# An antibody Fv against an HPr domain-containing protein

The binder covered a largely helical surface of an HPr domain-containing protein from Lachnospiraceae, where exposed phenylalanines and leucines lay between a polar helix and a short strand. All structures and outcomes reported here came from computational prediction rather than measurement, and real binding may differ.

Target sequence: METVKISIPDSEAVNDFVNKTSSFSFDLNLGRGSRIVDAKSFLGVLFLGIGNVCDLSAPKEYMHLVEEKLGEYVVKSASKAS

Starting Fv: VH: EVQLVESGGGLVQPGGSLRLSCAASGFTSGPPLFNWVRQAPGKGLEWVSYILTPGGIIYYADSVKGRFTISRDNAKNSLYLQMNSLRAEDTAVYYCARIELGDDVAGVREHWGQGTLVTVSS VL: DIQLTQSPSSLSASVGDRVTITCQASQDVNIQLNWYQQKPGKAPKLLIYDARYLVTGVPSRFSGSGSGTDFTFTISSLQPEDIATYYCQQTNINSPFTFGGGTKVEIK

Computed backbone of the complex, before any changes:
Amino acid sequence: METVKISIPDSEAVNDFVNKTSSFSFDLNLGRGSRIVDAKSFLGVLFLGIGNVCDLSAPKEYMHLVEEKLGEYVVKSASKAS
Amino acid sequence: EVQLVESGGGLVQPGGSLRLSCAASGFTSGPPLFNWVRQAPGKGLEWVSYILTPGGIIYYADSVKGRFTISRDNAKNSLYLQMNSLRAEDTAVYYCARIELGDDVAGVREHWGQGTLVTVSS
Amino acid sequence: DIQLTQSPSSLSASVGDRVTITCQASQDVNIQLNWYQQKPGKAPKLLIYDARYLVTGVPSRFSGSGSGTDFTFTISSLQPEDIATYYCQQTNINSPFTFGGGTKVEIK
């Protein structure tokens, strides 16, 4: 599993984010501190993600698809530092 | 433990006003989604309004829009429903409900109050 | 508003039976659909959120599936304590929510 830092600014962005994560055939997780939710769960992403930088986890072999599809949510400076 | 206690229900004439309160305790972190849901006697559930905090996103059912106002007082841990221009069809048990993120394991939790009866009758 | 049509409106089944309830949305709601249980005189209880995720502590005999407009709620083996009315609810954030009409489940 690899991680990338992401930021979801508001509840409208959650709809777009989950629509995109739901299109993947592989599992994705969203984390902040000790809390982890399924990145395909609308309520999970809504409650964990808004207003915070979170860790989006996916299998290493698929991370390029994640960054391509969800690039607008990727925190560039944090992504570069990892 | 999260507890929700509704109050402020009662008998009111058509055109009158009531203010419902929902006192909440035992909050966990994260942006909660608060709802008011009502149920007329012998009928199904009807969603009334929600407030998502922070950010103050508020929506109303068409049947109450313009007459009801949802609000929250963070200092008092309370949710309110101001109900104006009440009609007979507003007669129902009114519940407050809160959806939040559960424990460290993925999932959500929901909590409901006991309900408070509003009767609109002349 | 998004309208939800539940089927059936009522059913009777024996203990141990598989019970299936459907909910059809008038518009695509993706997975933003919840299932509630309500026993007489009690507040509703959330069983399933986002179409298929089981709330912590809810028995595994309850399940949900579907996306878009067609959703299914299943009790794999009906128990006496499952006598209740079940509601679907769509929760498309940034729009009004709505409930289905409910399905009353009774034991034969």

Residues are numbered sequentially along each chain, with HC and LC marking the binder's heavy and light chains. Each candidate was compared with the parent sequence, the best design at that point.

## The hydrophobic patch and its polar border

The first candidate combined HC leucine 33 to tryptophan, HC isoleucine 99 to valine and LC asparagine 94 to serine. Both HC residues had packed against target Phe47, and the asparagine had hydrogen-bonded to target Ser11. Predicted affinity fell. No reliable pose emerged, and the loss could not be assigned to any one mutation.

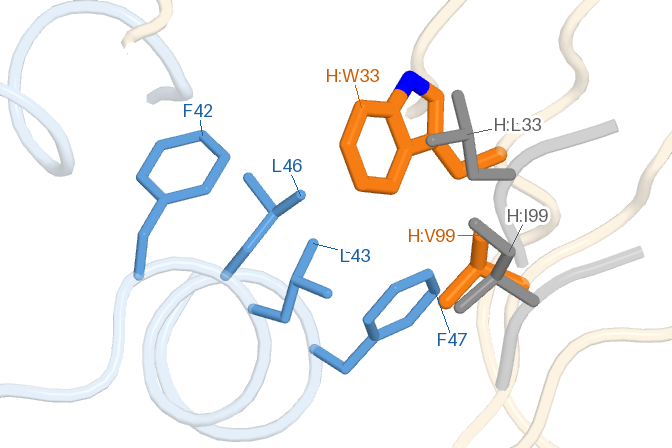
HC leucine 33 to tryptophan and isoleucine 99 to valine, with old side chains gray, new ones orange, and target Phe42, Leu43, Leu46 and Phe47 blue. Each close-up shows one of several predicted models, with close polar atoms joined by dashes; only those that persist from model to model count as bonds in the text.

LC glutamine 32 to tryptophan replaced a residue that hydrogen-bonded to target Asn15 and lay against target Phe42. The candidate was far inferior by the score. Its placement was uncertain, but a bulky indole probably could not reproduce the amide's bond.

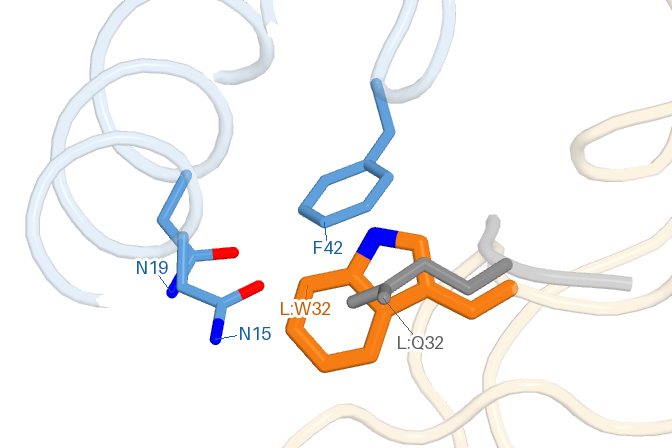
LC glutamine 32 to tryptophan, overlaid on the parent pose with target Asn15, Asn19 and Phe42.

HC alanine 106 to serine altered a CDR-H3 residue that only grazed target Ile36 and Val37. Predicted affinity was essentially unchanged, and the parent sequence was kept. The serine merely brushed Ile36, so its hydroxyl apparently added little.

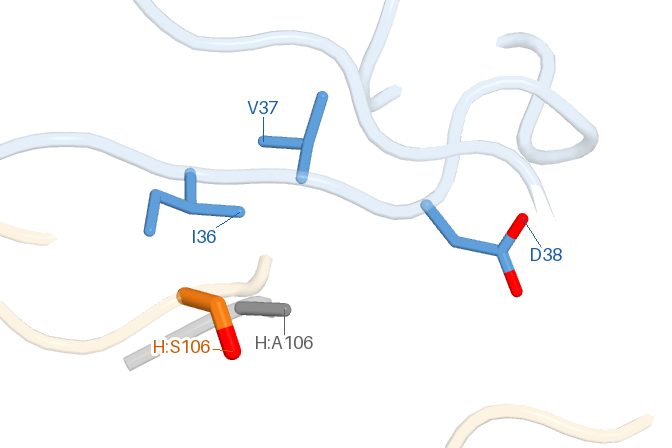
HC alanine 106 to serine beside target Ile36, Val37 and Asp38.

Three LC mutations came together: asparagine 30 to aspartate, aspartate 50 to asparagine and asparagine 92 to glycine. LC Asn30 had hydrogen-bonded to target Asn19, and LC Asn92 had lightly touched target Asn15. LC Asp50 had bonded to target Ser41 and the backbone of Phe42 and Leu43, also packing against those two. Predicted affinity fell sharply, and the complex could not be modelled reliably. Aspartate accepts bonds from backbone amides well, so its loss was a plausible cause, though never tested alone.

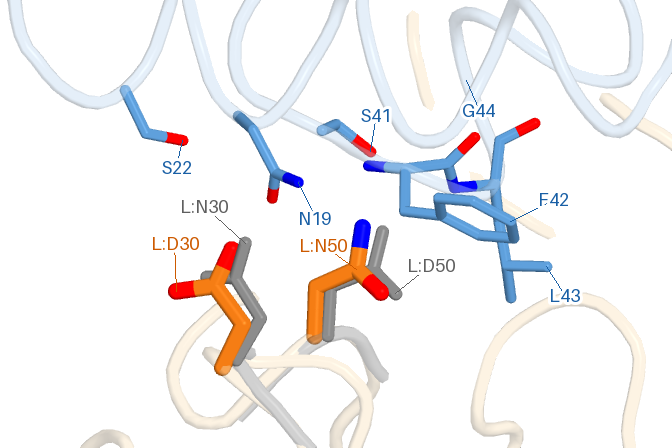
LC aspartate 50 to asparagine and asparagine 30 to aspartate, overlaid on the parent pose with target Asn19, Ser41, Phe42 and Leu43.

LC tyrosine 53 to isoleucine removed a side chain that hydrogen-bonded to target Asp38 and rested on Asp38 and Ser41. This candidate was inferior by the score. Its contacts were unresolved, but the lack of a hydroxyl and a flat ring may have mattered.

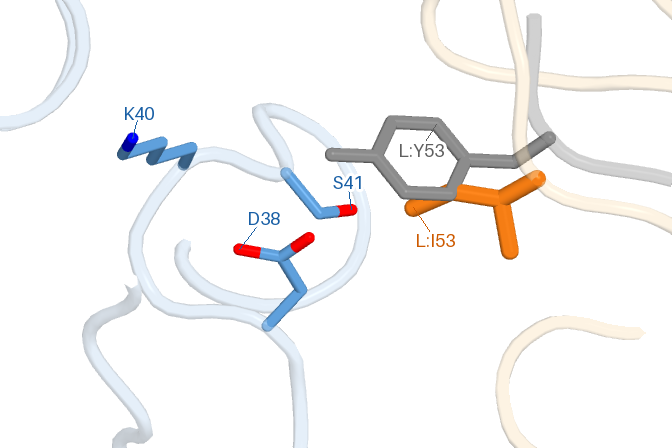
LC tyrosine 53 to isoleucine near target Asp38, Lys40 and Ser41.

HC leucine 101 to glutamate changed a residue packed against target Arg35, Phe47 and Leu48. Predicted affinity fell, with no dependable pose. Although glutamate can pair with arginine, placing a charge beside the hydrophobic residues probably cost more than it returned.

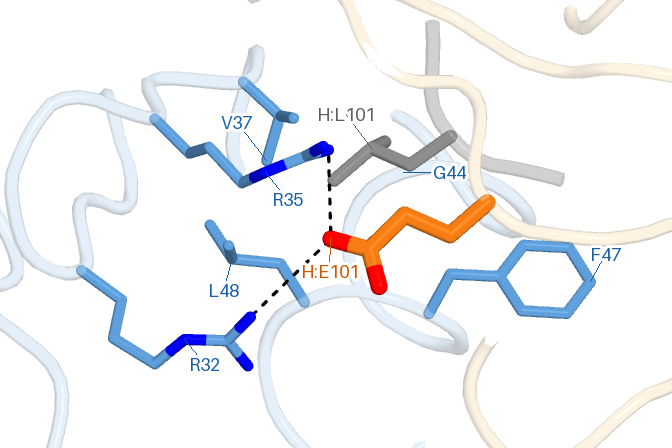
HC leucine 101 to glutamate among target Arg35, Val37, Phe47 and Leu48.

LC glutamine 32 to glutamate revisited the contact with target Asn15 and Phe42. A steep fall in predicted affinity followed, and the binding geometry was unclear. Glutamate keeps glutamine's shape but gains a charge and loses a hydrogen-bond donor. Together with the tryptophan result, this suggested that both size and neutral amide chemistry mattered.

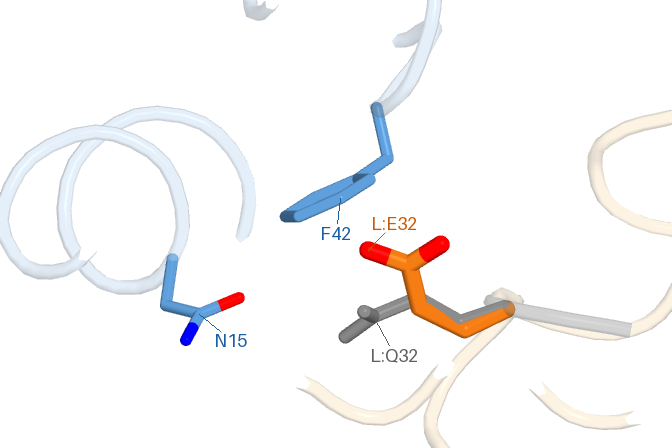
LC glutamine 32 to glutamate, overlaid on the parent pose with target Asn15 and Phe42.

In CDR-H2, HC leucine 52 to alanine shortened the side chain that met target Leu46. The result was inferior by the score. No trustworthy structure was obtained, but a methyl group was probably too short to maintain that packing.

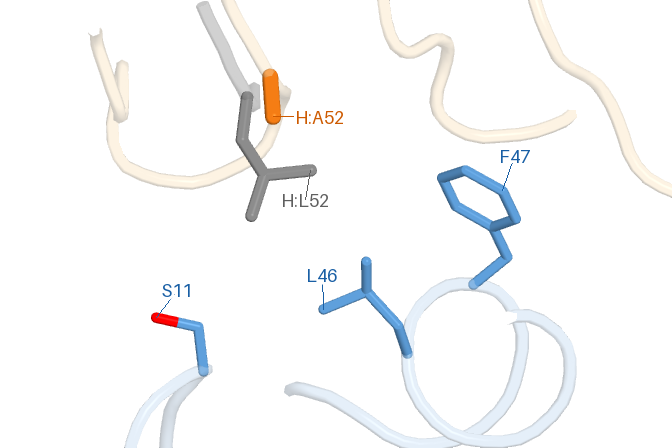
HC leucine 52 to alanine with target Ser11, Leu46 and Phe47.

HC leucine 33 to glycine removed a side chain lying against target Phe47. Predicted affinity fell, and the pose was left in doubt. Lost packing or a looser loop could explain this. The earlier tryptophan was consistent with a preference for medium size, although other mutations had accompanied it.

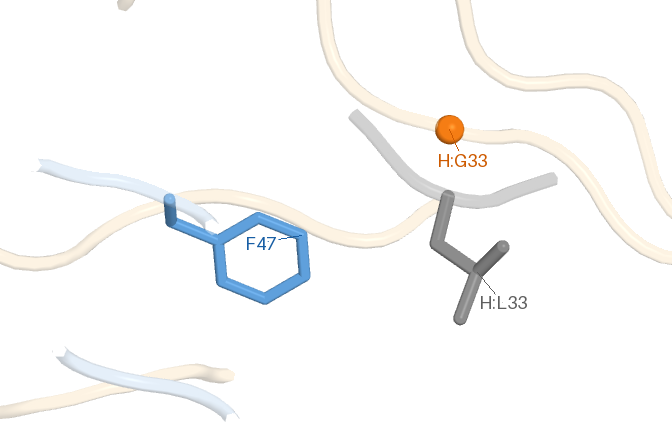
HC leucine 33 to glycine, overlaid on the parent pose with target Phe47.

## The base of CDR-H3 and the light-chain rim

HC glutamate 110 to proline affected a residue with no persistent target contact. By the score, the candidate was inferior. It gave no reliable complex, and contacts offered no explanation, though proline may have strained the base of the loop.

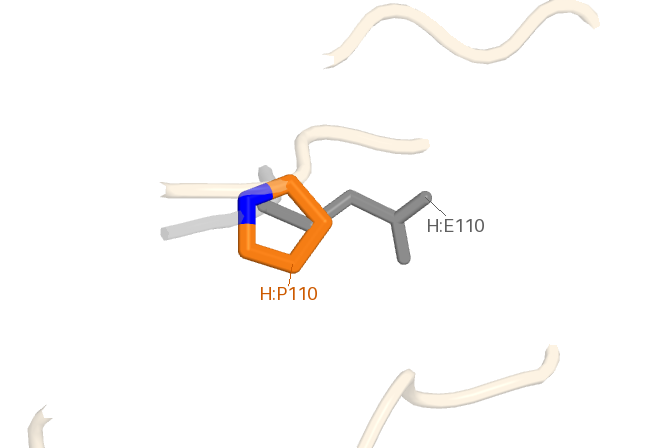
HC glutamate 110 to proline, with no target residue near enough to draw.

LC asparagine 94 to methionine exchanged the hydrogen-bond partner of target Ser11 for a nonpolar residue. Predicted affinity fell. The new contacts could not be established, but methionine was presumably a poor match for the serine hydroxyl.

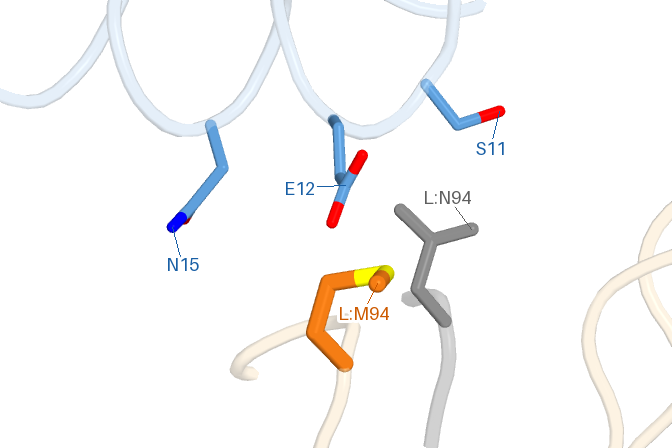
LC asparagine 94 to methionine beside target Ser11, Glu12 and Asn15.

LC tyrosine 53 to threonine again replaced the ring that met target Asp38 and Ser41. Here predicted affinity fell markedly, without a settled pose. Threonine has a hydroxyl, but probably held it too close to the backbone to reach Asp38. Both replacements at this position were short and branched, suggesting that tyrosine's reach and flat surface counted.

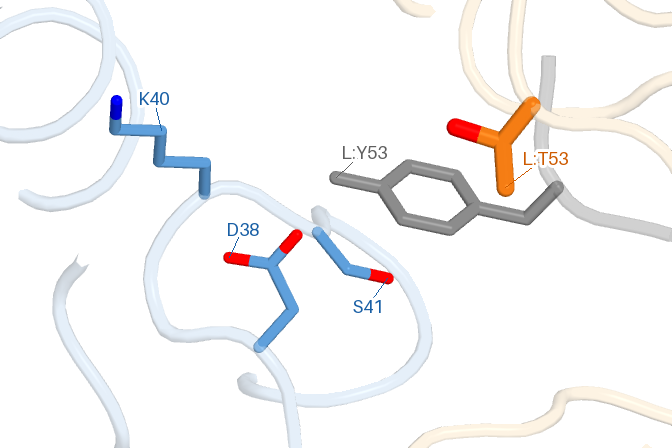
LC tyrosine 53 to threonine near target Asp38, Lys40 and Ser41.

HC glutamate 110 to alanine returned to a position that made no lasting contact with the target. Predicted affinity rose, and this candidate became the parent sequence. Alanine made no steady contact either, so the effect was presumably indirect. Removing the charged side chain may have helped CDR-H3, provided its backbone was spared the constraint of proline.

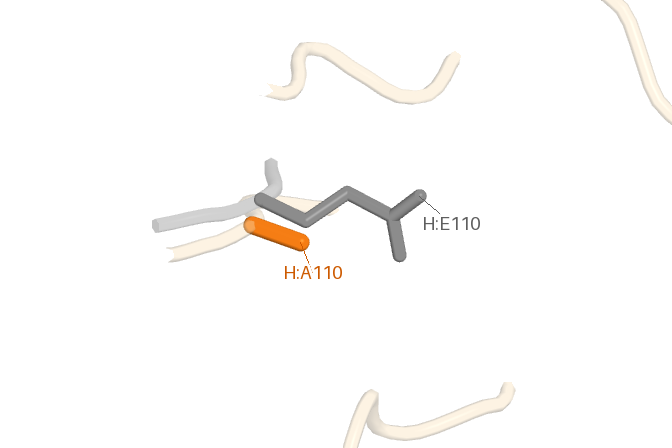
HC glutamate 110 to alanine, with no target residue within drawing range.

LC isoleucine 31 to serine changed a residue that skimmed target Lys40, Ser41 and Phe42. The candidate proved superior by the score and was carried forward. Serine only grazed Phe42; elsewhere, LC Asn94 gained a hydrogen bond to the backbone of target Ser11, while LC Tyr49 lost its packing against target Leu43. A small polar residue may have suited this rim better than an underused hydrophobic one.

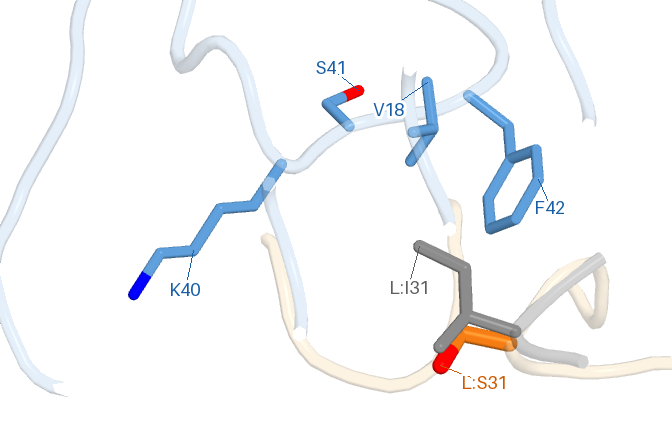
LC isoleucine 31 to serine with target Val18, Lys40, Ser41 and Phe42.

## The heavy-chain loops around target Phe47 and Ser11

The next candidate joined HC proline 54 to tyrosine, HC valine 108 to isoleucine and LC glutamine 32 to tryptophan. The proline had lacked a stable contact, the valine had packed against target Leu43 and Phe47, and the glutamine had engaged target Asn15 and Phe42. Predicted affinity fell steeply, and no credible pose was found. The tryptophan, already very costly alone, could have accounted for this, leaving the HC mutations unjudged.

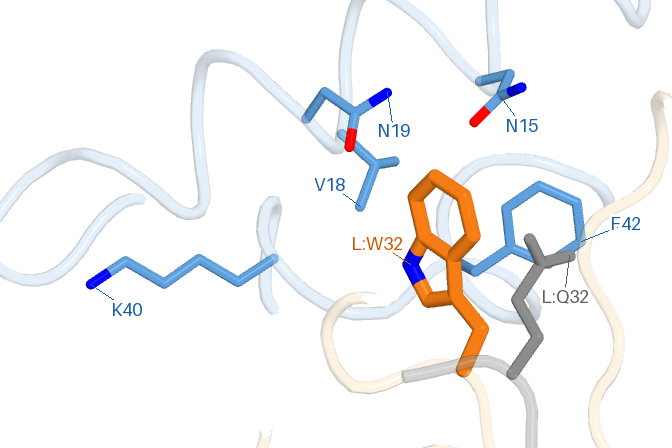
LC glutamine 32 to tryptophan among target Asn15, Val18, Asn19 and Phe42.

HC valine 108 to tyrosine enlarged the residue seated against target Leu43 and Phe47. It was far inferior by the score. Tyrosine kept both contacts, packed against target Gly44 and hydrogen-bonded to Ser41 and the Gly44 backbone, while HC Leu52 reached target Phe47. However, LC Asn30 lost its packing against target Phe42, and LC Asn94 lost a bond to target Ser11. The larger ring may have shifted the Fv, gaining local contacts at the light chain's expense.

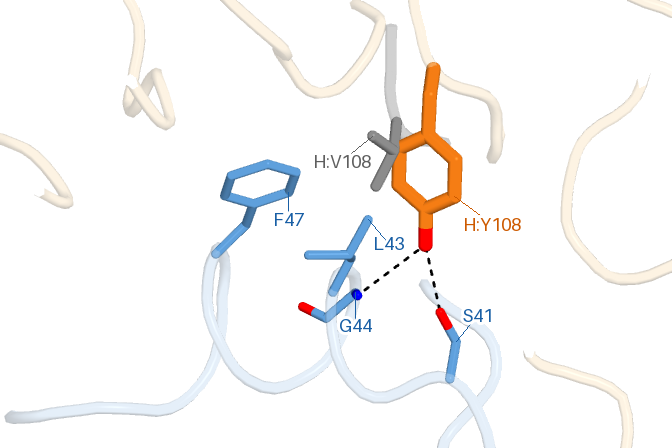
HC valine 108 to tyrosine with target Ser41, Leu43, Gly44 and Phe47.

Another candidate carried three HC mutations: glycine 55 to aspartate, isoleucine 99 to leucine and alanine 106 to serine. In the parent sequence, only the isoleucine had a steady contact, with target Phe47. Predicted affinity rose, and all three were retained. HC Asp55 hydrogen-bonded to the side chain and backbone of target Ser11, and HC Ser106 to the backbone of target Ile36. HC Leu99 kept the Phe47 contact, although HC Leu101 lost its own. The new bonds plausibly helped, but no mutation could be credited individually, and the serine alone had been neutral in the starting design.

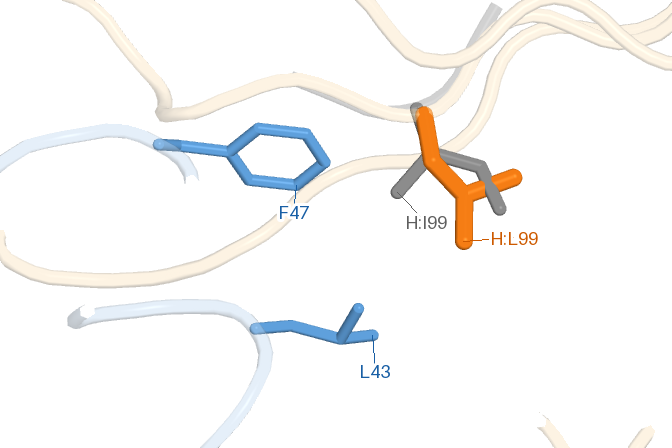
HC isoleucine 99 to leucine beside target Leu43 and Phe47.

## The interface as a whole

The best design carried HC Asp55, Leu99, Ser106 and Ala110 together with LC Ser31. It was far superior to the starting Fv by the score, and its interface was predicted with confidence.

Final Fv: VH: EVQLVESGGGLVQPGGSLRLSCAASGFTSGPPLFNWVRQAPGKGLEWVSYILTPDGIIYYADSVKGRFTISRDNAKNSLYLQMNSLRAEDTAVYYCARLELGDDVSGVRAHWGQGTLVTVSS VL: DIQLTQSPSSLSASVGDRVTITCQASQDVNSQLNWYQQKPGKAPKLLIYDARYLVTGVPSRFSGSGSGTDFTFTISSLQPEDIATYYCQQTNINSPFTFGGGTKVEIK

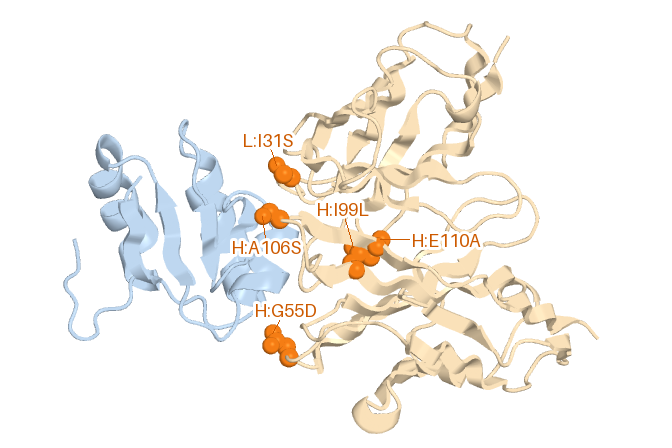
The final complex, with the target pale blue, the binder pale orange and side chains that differ from the start as orange spheres.

The predictions favored moderately sized aliphatic side chains over the hydrophobic patch. HC Pro31, Leu33, Leu99 and Val108 surrounded target Phe47, HC Leu52 and LC Ile93 covered target Leu46, and HC Leu101 lay against target Arg35, Val37 and Leu48.

Around this core, they favored closely matched polar partners: LC Gln32 for target Asn15, LC Asn30 for target Asn19, LC Asp50 for target Ser41 and the adjoining backbone, and LC Tyr53 for target Asp38. LC Asn94 and HC Asp55 shared target Ser11, and HC Asp103 formed a salt bridge with target Arg35. Small residues were preferred at HC 110 and LC 31, where direct contact was absent or slight.

The changes to avoid, according to these predictions, were trimming or charging the core leucines, placing a large ring at HC 108, introducing proline at HC 110, and exchanging the light chain's hydrogen-bonding residues for ones of different reach, charge or polarity.